Mutating a minibinder against a DCL family protein

The target was a DCL family protein from Betaproteobacteria, or possibly one domain of it. Its binding site combined a largely polar helix, a strand and loop bearing a phenylalanine, and a stretch rich in positive charge.

The target sequence: MARKKPIVLETISFDTQTLALNFFHEMLQRYVPGEQVMPEDTLHLAELFKRHPTYLSKVGPGVKYFEVMPEQFNSQCFCAVLNDGTKEGFSYRKCVTQKGD

The starting minibinder, 76 residues with two helices: NQNDGLSPEERQIMIAILQMLYREIMAMARLIRQRIAELERQGLGGSPEGRRTKRFLRDLMEEAAIVMALLQEAQQ

Structure prediction before any mutation:
Amino acid sequence: MARKKPIVLETISFDTQTLALNFFHEMLQRYVPGEQVMPEDTLHLAELFKRHPTYLSKVGPGVKYFEVMPEQFNSQCFCAVLNDGTKEGFSYRKCVTQKGD
Amino acid sequence: NQNDGLSPEERQIMIAILQMLYREIMAMARLIRQRIAELERQGLGGSPEGRRTKRFLRDLMEEAAIVMALLQEAQQ
Repeated sequence: MARKKPIVLETISFDTQTLALNFFHEMLQRYVPGEQVMPEDTLHLAELFKRHPTYLSKVGPGVKYFEVMPEQFNSQCFCAVLNDGTKEGFSYRKCVTQKGD
Repeated sequence: NQNDGLSPEERQIMIAILQMLYREIMAMARLIRQRIAELERQGLGGSPEGRRTKRFLRDLMEEAAIVMALLQEAQQ
């Protein structure tokens, strides 16, 4: 939406997409690759992940926990660690905007 | 500026956030383009790595376009 487009999660809400993008950007910056996401952050991240355009294919048997994984070109991303041990990296930006794929 | 429910200060904060995100995305895109160029020079642009790297760039440029659209809206 060109103007205010709230992002409403069960655990937290944002007045605009930009505020949501910043919140999860800052969350990601608090970690380095290999770290497990802390419990408080996990609550918000789990709700965000449900918004991913391909959530149903990524969630598989369910999420056990989240971590941060290395991404190409010296970057990092959030990663859902599934109950079967599979790891599914995802873009928080795609979750906020629900665009892509 | 239209009446979008944002104060001038809030608008400047939104612009700063979006500019930072755009810069991050475009910085990564530059590195990816450099890698694609190297793969093309080696004749590997059509290889599995070449195709994967080009897909990553395409996805990233889609995200950049969305951020730019939000930035343009905030600057109106």

All structures and binding outcomes here were predicted by computation, and none was measured. Each variant was compared with the parent sequence, meaning the best design up to that point. Mutations always refer to the binder.

The first variant, Ile17Tyr, changed a first-helix residue that rested against target Thr18 and Asn22. Should it be made, the prediction ran, recognition of the target would deteriorate sharply. No reliable bound arrangement emerged, perhaps because a tyrosine ring was too bulky to fit so close to the target helix.

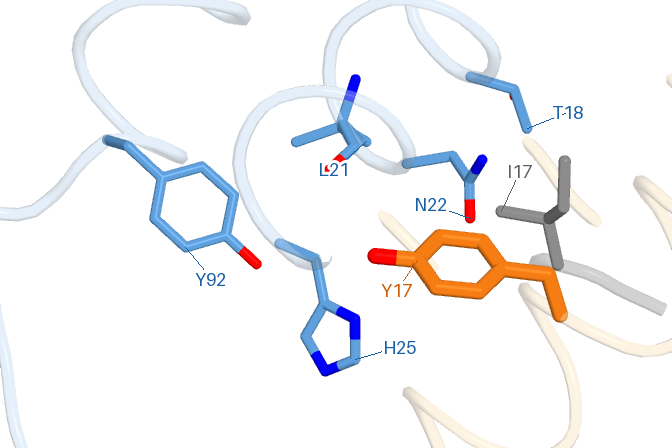
Ile17Tyr, with the old side chain in gray, the new one in orange, and target Thr18, Leu21, Asn22, His25 and Tyr92 in blue. The close-ups each come from a single predicted structure, whose polar contacts are dashed; a bond that most other predictions lack is treated as absent in the text.

Ile32Leu + Arg35Pro altered two first-helix residues that both touched target Phe73. The call was that predicted binding went far down, and the binder could not be placed with confidence. Proline breaks a helix's backbone hydrogen bonding, making it the likelier culprit, although the mutations were not tested separately.

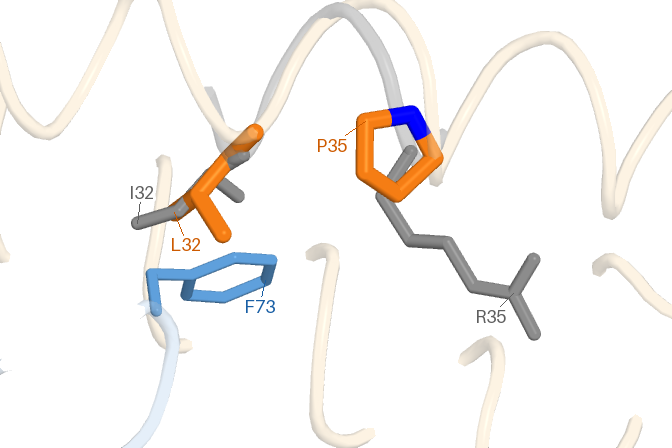
Ile32Leu + Arg35Pro near target Phe73, with the variant laid onto the earlier design's pose.

Ile66Ala trimmed a second-helix side chain that lay against target Thr97. On evaluation, this binder was predicted to bind more strongly, and it became the parent sequence. Alanine still reached Thr97, and binder Leu70 now met target Gln17. The smaller side chain may have let the helix settle closer.

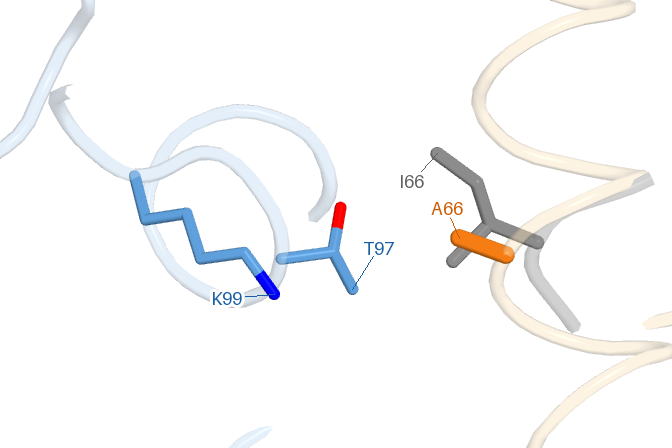
Ile66Ala beside target Thr97 and Lys99.

Leu70Ser replaced that second-helix leucine next to target Gln17. With this change, recognition was expected to deteriorate greatly. Serine held no lasting contact, and although binder Glu24 gained packing against target His25, binder Asp59 and Ala66 lost theirs against target Lys94 and Thr97. A larger nonpolar side chain probably helped seat this end of the helix.

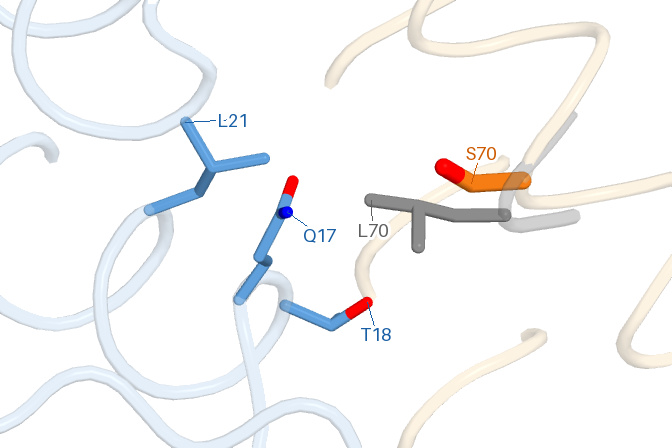
Leu70Ser with target Gln17, Thr18 and Leu21.

Glu24Asp + Ala37Glu came next, both in the first helix. Glu24 had formed a hydrogen bond with target His25, while Ala37 had no stable partner on the target. Here the call was a steep drop in modeled binding. Aspartate, one carbon shorter, only grazed His25, and Glu37 made no steady contact. Lost reach was a plausible cause, though the added charge could also have mattered.

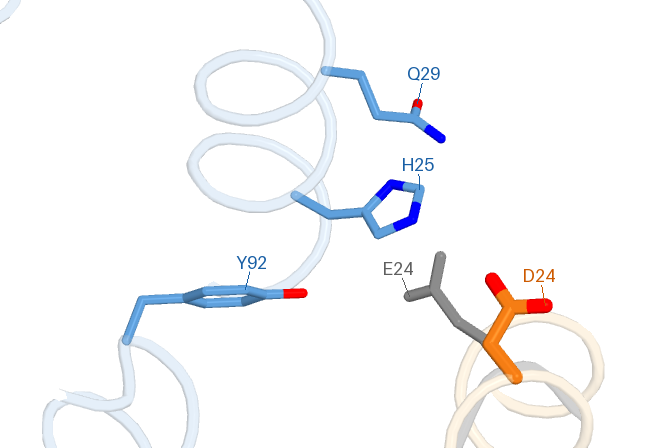
Glu24Asp with target His25, Gln29 and Tyr92.

Met14Gln + Met28Leu replaced two first-helix methionines, the former lying on target Thr18 and Leu19, the latter just brushing target Ser75 and Arg93. This binder was computed to bind more strongly than the parent sequence, and both mutations were carried forward. Gln14 kept the old contacts and added packing and a hydrogen bond with target Thr16. Leu28 met target Phe73, and binder Ile32 reached target Gln72. An amide beside threonines and a leucine beside a ring both made chemical sense, so neither could take sole credit.

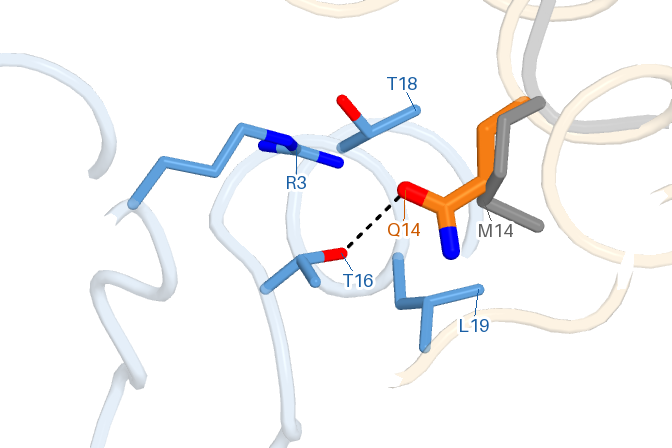
Met14Gln with target Arg3, Thr16, Thr18 and Leu19.

Leu70Met put a longer, more flexible chain in place of the leucine touching target Gln17. Should it be made, recognition was predicted to continue about unaltered, so the parent sequence stayed. Methionine touched target Thr18 and Leu21 as well as Gln17, but leucine apparently already supplied the bulk that mattered.

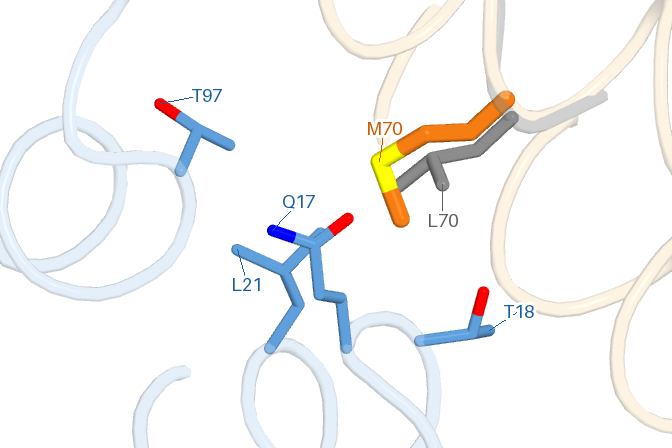
Leu70Met with target Gln17, Thr18, Leu21 and Thr97.

Phe56Val removed a second-helix ring that leaned on target Glu71 and Gln72. The call for predicted binding was roughly flat, and the mutation was not kept. Valine had no persistent target contact, which suggested that the ring's packing against these polar residues contributed little.

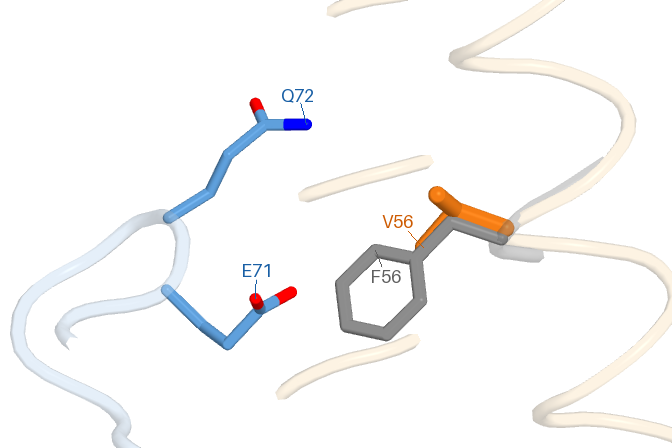
Phe56Val with target Glu71 and Gln72.

Glu24Leu + Leu60Phe changed the hydrogen-bond partner of target His25 and a second-helix leucine that skimmed target Arg93. Once evaluated, this binder was predicted to bind far more weakly than the parent sequence. It gave no trustworthy model of the complex. Leucine's side chain cannot form the hydrogen bond, and phenylalanine may have crowded its neighbors; either could have been responsible.

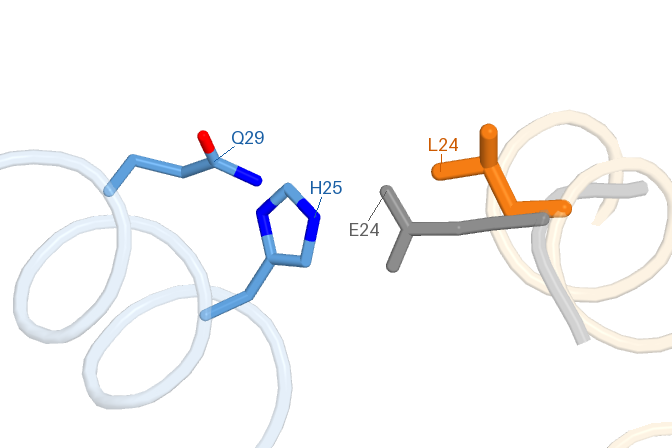
Glu24Leu near target His25 and Gln29, with the variant laid onto the earlier design's pose.

Glu24Asp then appeared alone, shortening the side chain bonded to target His25. With this mutation, recognition was expected to deteriorate. Aspartate again scarcely reached the histidine, and binder Ile32 lost contact with target Gln72. Since the charge was unchanged, glutamate's length seemed to be what counted. The drop was smaller than with Ala37Glu included, though the parent sequence also differed.

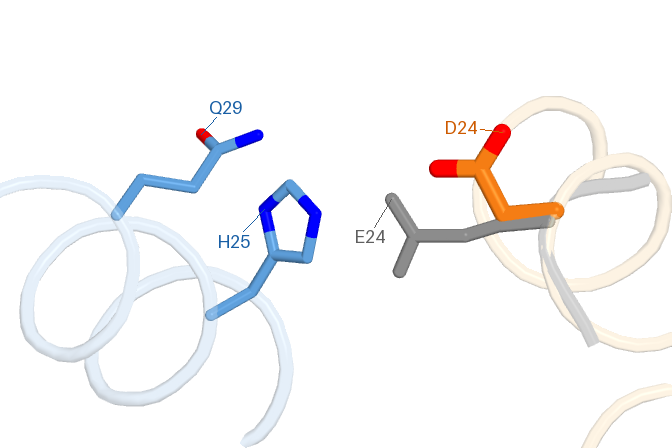
Glu24Asp with target His25 and Gln29.

Asn3Tyr + Ile32Ala combined a change in the binder's N-terminal loop, where Asn3 had no regular target contact, with the trimming of an isoleucine on target Gln72 and Phe73. The call was that modeled binding went up, and both mutations entered the parent sequence. Tyr3 lay against target Thr16 and hydrogen-bonded to Thr18, while binder Gln2 touched target Thr16 and Gln17 and bonded to the latter's backbone. Ala32 kept its contact with Phe73, though binder Leu28 lost its own. The loop may have become an extra anchor, but the alanine's share was not isolated.

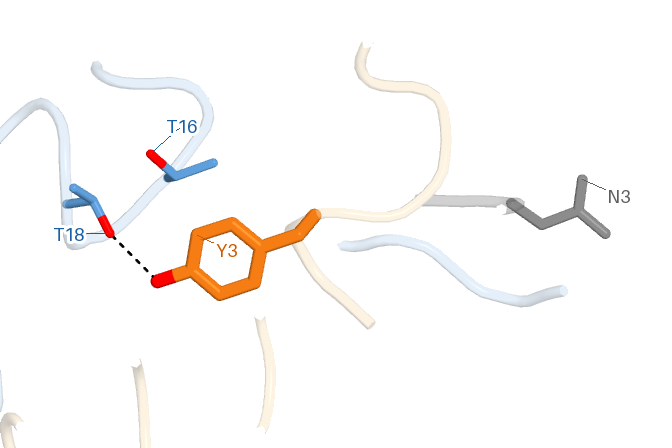
Asn3Tyr near target Thr16 and Thr18, with the old binder laid onto the new pose.

Phe56Tyr added a hydroxyl to the ring that now touched target Glu71, Gln72 and Phe73. This binder was computed to bind about as strongly as the parent sequence, which was retained. Tyrosine preserved those contacts and hydrogen-bonded to target Ser75, while binder Thr53 slipped off Phe73. As with valine, the position appeared tolerant.

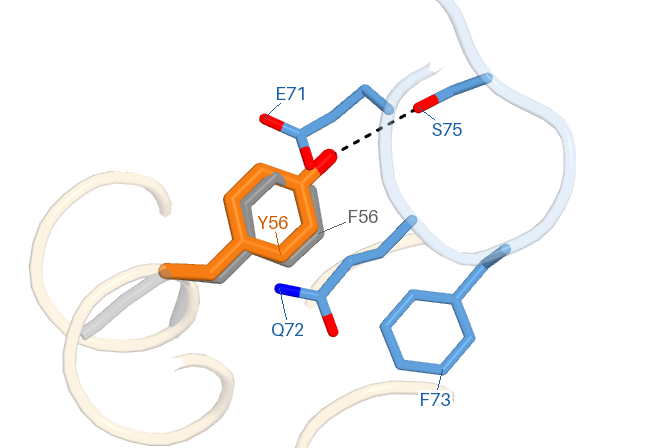
Phe56Tyr with target Glu71, Gln72, Phe73 and Ser75.

Ala32Ile + Glu63Val restored isoleucine beside target Phe73 and replaced a second-helix glutamate. That glutamate had hydrogen-bonded to target Ser91, packed against Arg93 and Lys94, and formed a salt bridge with Arg93. Should both be made, recognition was predicted to deteriorate severely. No dependable binding position was found. Earlier designs had accommodated Ile32, so the likelier cause was removing an acid from this positively charged patch.

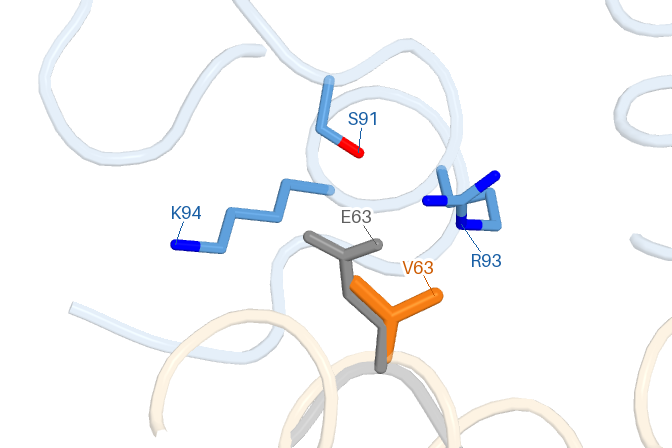
Glu63Val near target Ser91, Arg93 and Lys94, with the variant laid onto the earlier design's pose.

Leu70Met returned on the newer parent sequence, where the leucine still touched target Gln17. Predicted binding came out essentially flat, and leucine stayed. Methionine reached target Gln17 and Leu21, and binder Gln2 gained a hydrogen bond to Gln17. However, binder Ala66 lost touch with target Lys99, and binder Asp59 came near the like-charged target Asp101. These gains and losses may have canceled.

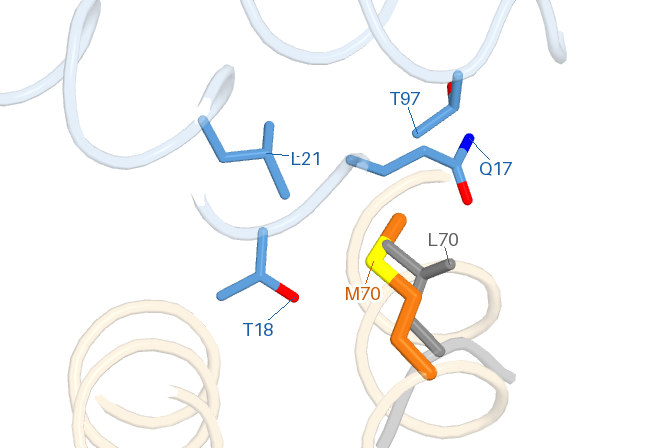
Leu70Met beside target Gln17, Thr18, Leu21 and Thr97.

Thr53Ser took a methyl group from a second-helix residue that hydrogen-bonded to target Gln72 and touched Phe73. On evaluation, its expected binding was about as strong as that of the parent sequence, and it was not adopted. Serine kept the hydrogen bond but lost the ring contact, suggesting that the methyl was dispensable. Elsewhere, binder Glu62 gained a salt bridge with target Lys94, and binder Ala66 parted from target Lys99.

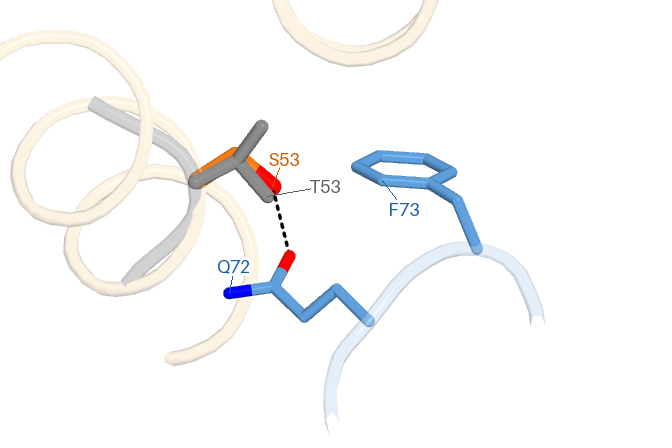
Thr53Ser with target Gln72 and Phe73.

Ile17Val + Glu63Asp shortened both the isoleucine on target Thr18 and Asn22 and the glutamate facing target Ser91, Arg93 and Lys94. With both made, recognition was predicted to continue much as before, and neither was kept. Val17 held the same contacts, while Asp63 still bonded to Ser91 and formed salt bridges with both Arg93 and Lys94. That lysine also traded its salt bridge with binder Asp59 for one with binder Glu62. The target's long, flexible basic side chains could probably adjust to a shorter acid.

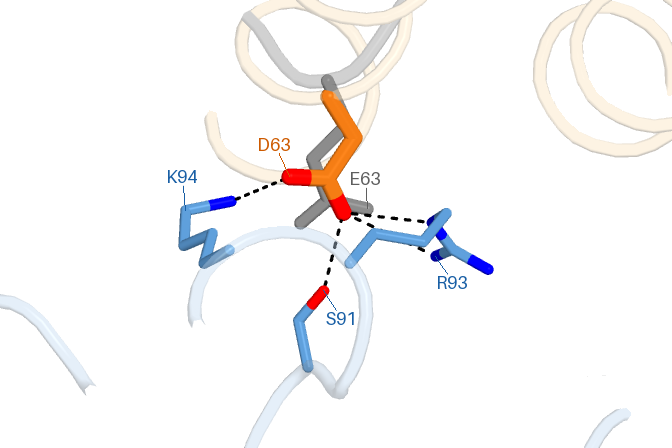
Glu63Asp with target Ser91, Arg93 and Lys94.

Tyr3Thr + Leu28His changed the loop tyrosine on target Thr16 and Thr18 and the first-helix leucine, which by now lay against target Ser75. The call for modeled binding was about level, leaving the parent sequence in place. Thr3 made no sustained contact, binder Gln2 lost its packing against target Gln17, and His28 still touched Ser75. The contacts did not explain why those losses cost so little, and the result cautioned against crediting Tyr3 alone for the earlier gain.

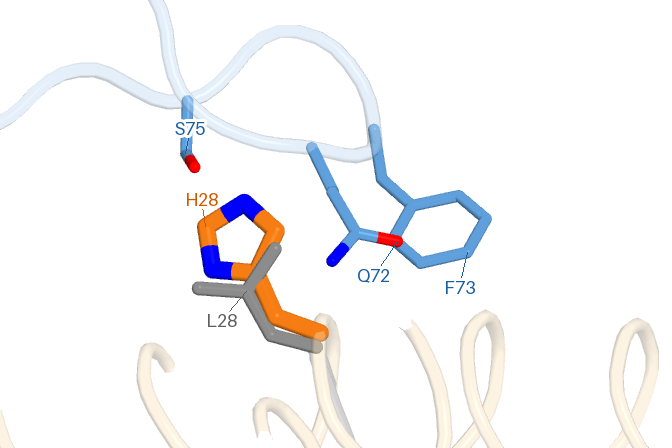
Leu28His with target Gln72, Phe73 and Ser75.

The best design overall carried Asn3Tyr + Met14Gln + Met28Leu + Ile32Ala + Ile66Ala. It was predicted to bind far better than the start, with a confidently modeled interface.

Its sequence: NQYDGLSPEERQIQIAILQMLYREIMALARLARQRIAELERQGLGGSPEGRRTKRFLRDLMEEAAAVMALLQEAQQ

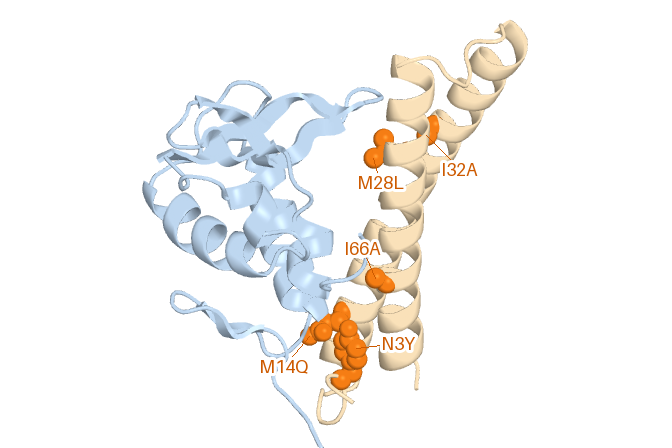
The whole final complex, with the target in pale blue, the binder in pale orange and the side chains that differ from the start as orange spheres.

Taken together, the predictions favored two well-placed acids on the binder. Position 24 needed glutamate's reach to target His25. Position 63, facing target Ser91, Arg93 and Lys94 with binder Asp59 nearby, accepted glutamate or, in a paired variant, aspartate. Further along the second helix, they favored a small alanine at 66 against target Thr97 and a leucine or methionine at 70 against target Gln17.

Around target Thr16, Thr18 and Asn22, the favored designs offered a compact branched residue at binder position 17 and a hydrogen-bonding glutamine at 14, though that glutamine's benefit was never separated from that of Leu28. Binder Leu31, Ala32 and Arg35 surrounded target Phe73, while binder positions 3, 28, 53 and 56 allowed some variety. The predictions argued against tyrosine at 17, aspartate at 24 and serine at 70 and, less directly, against proline in the first helix or a nonpolar replacement for either key acid.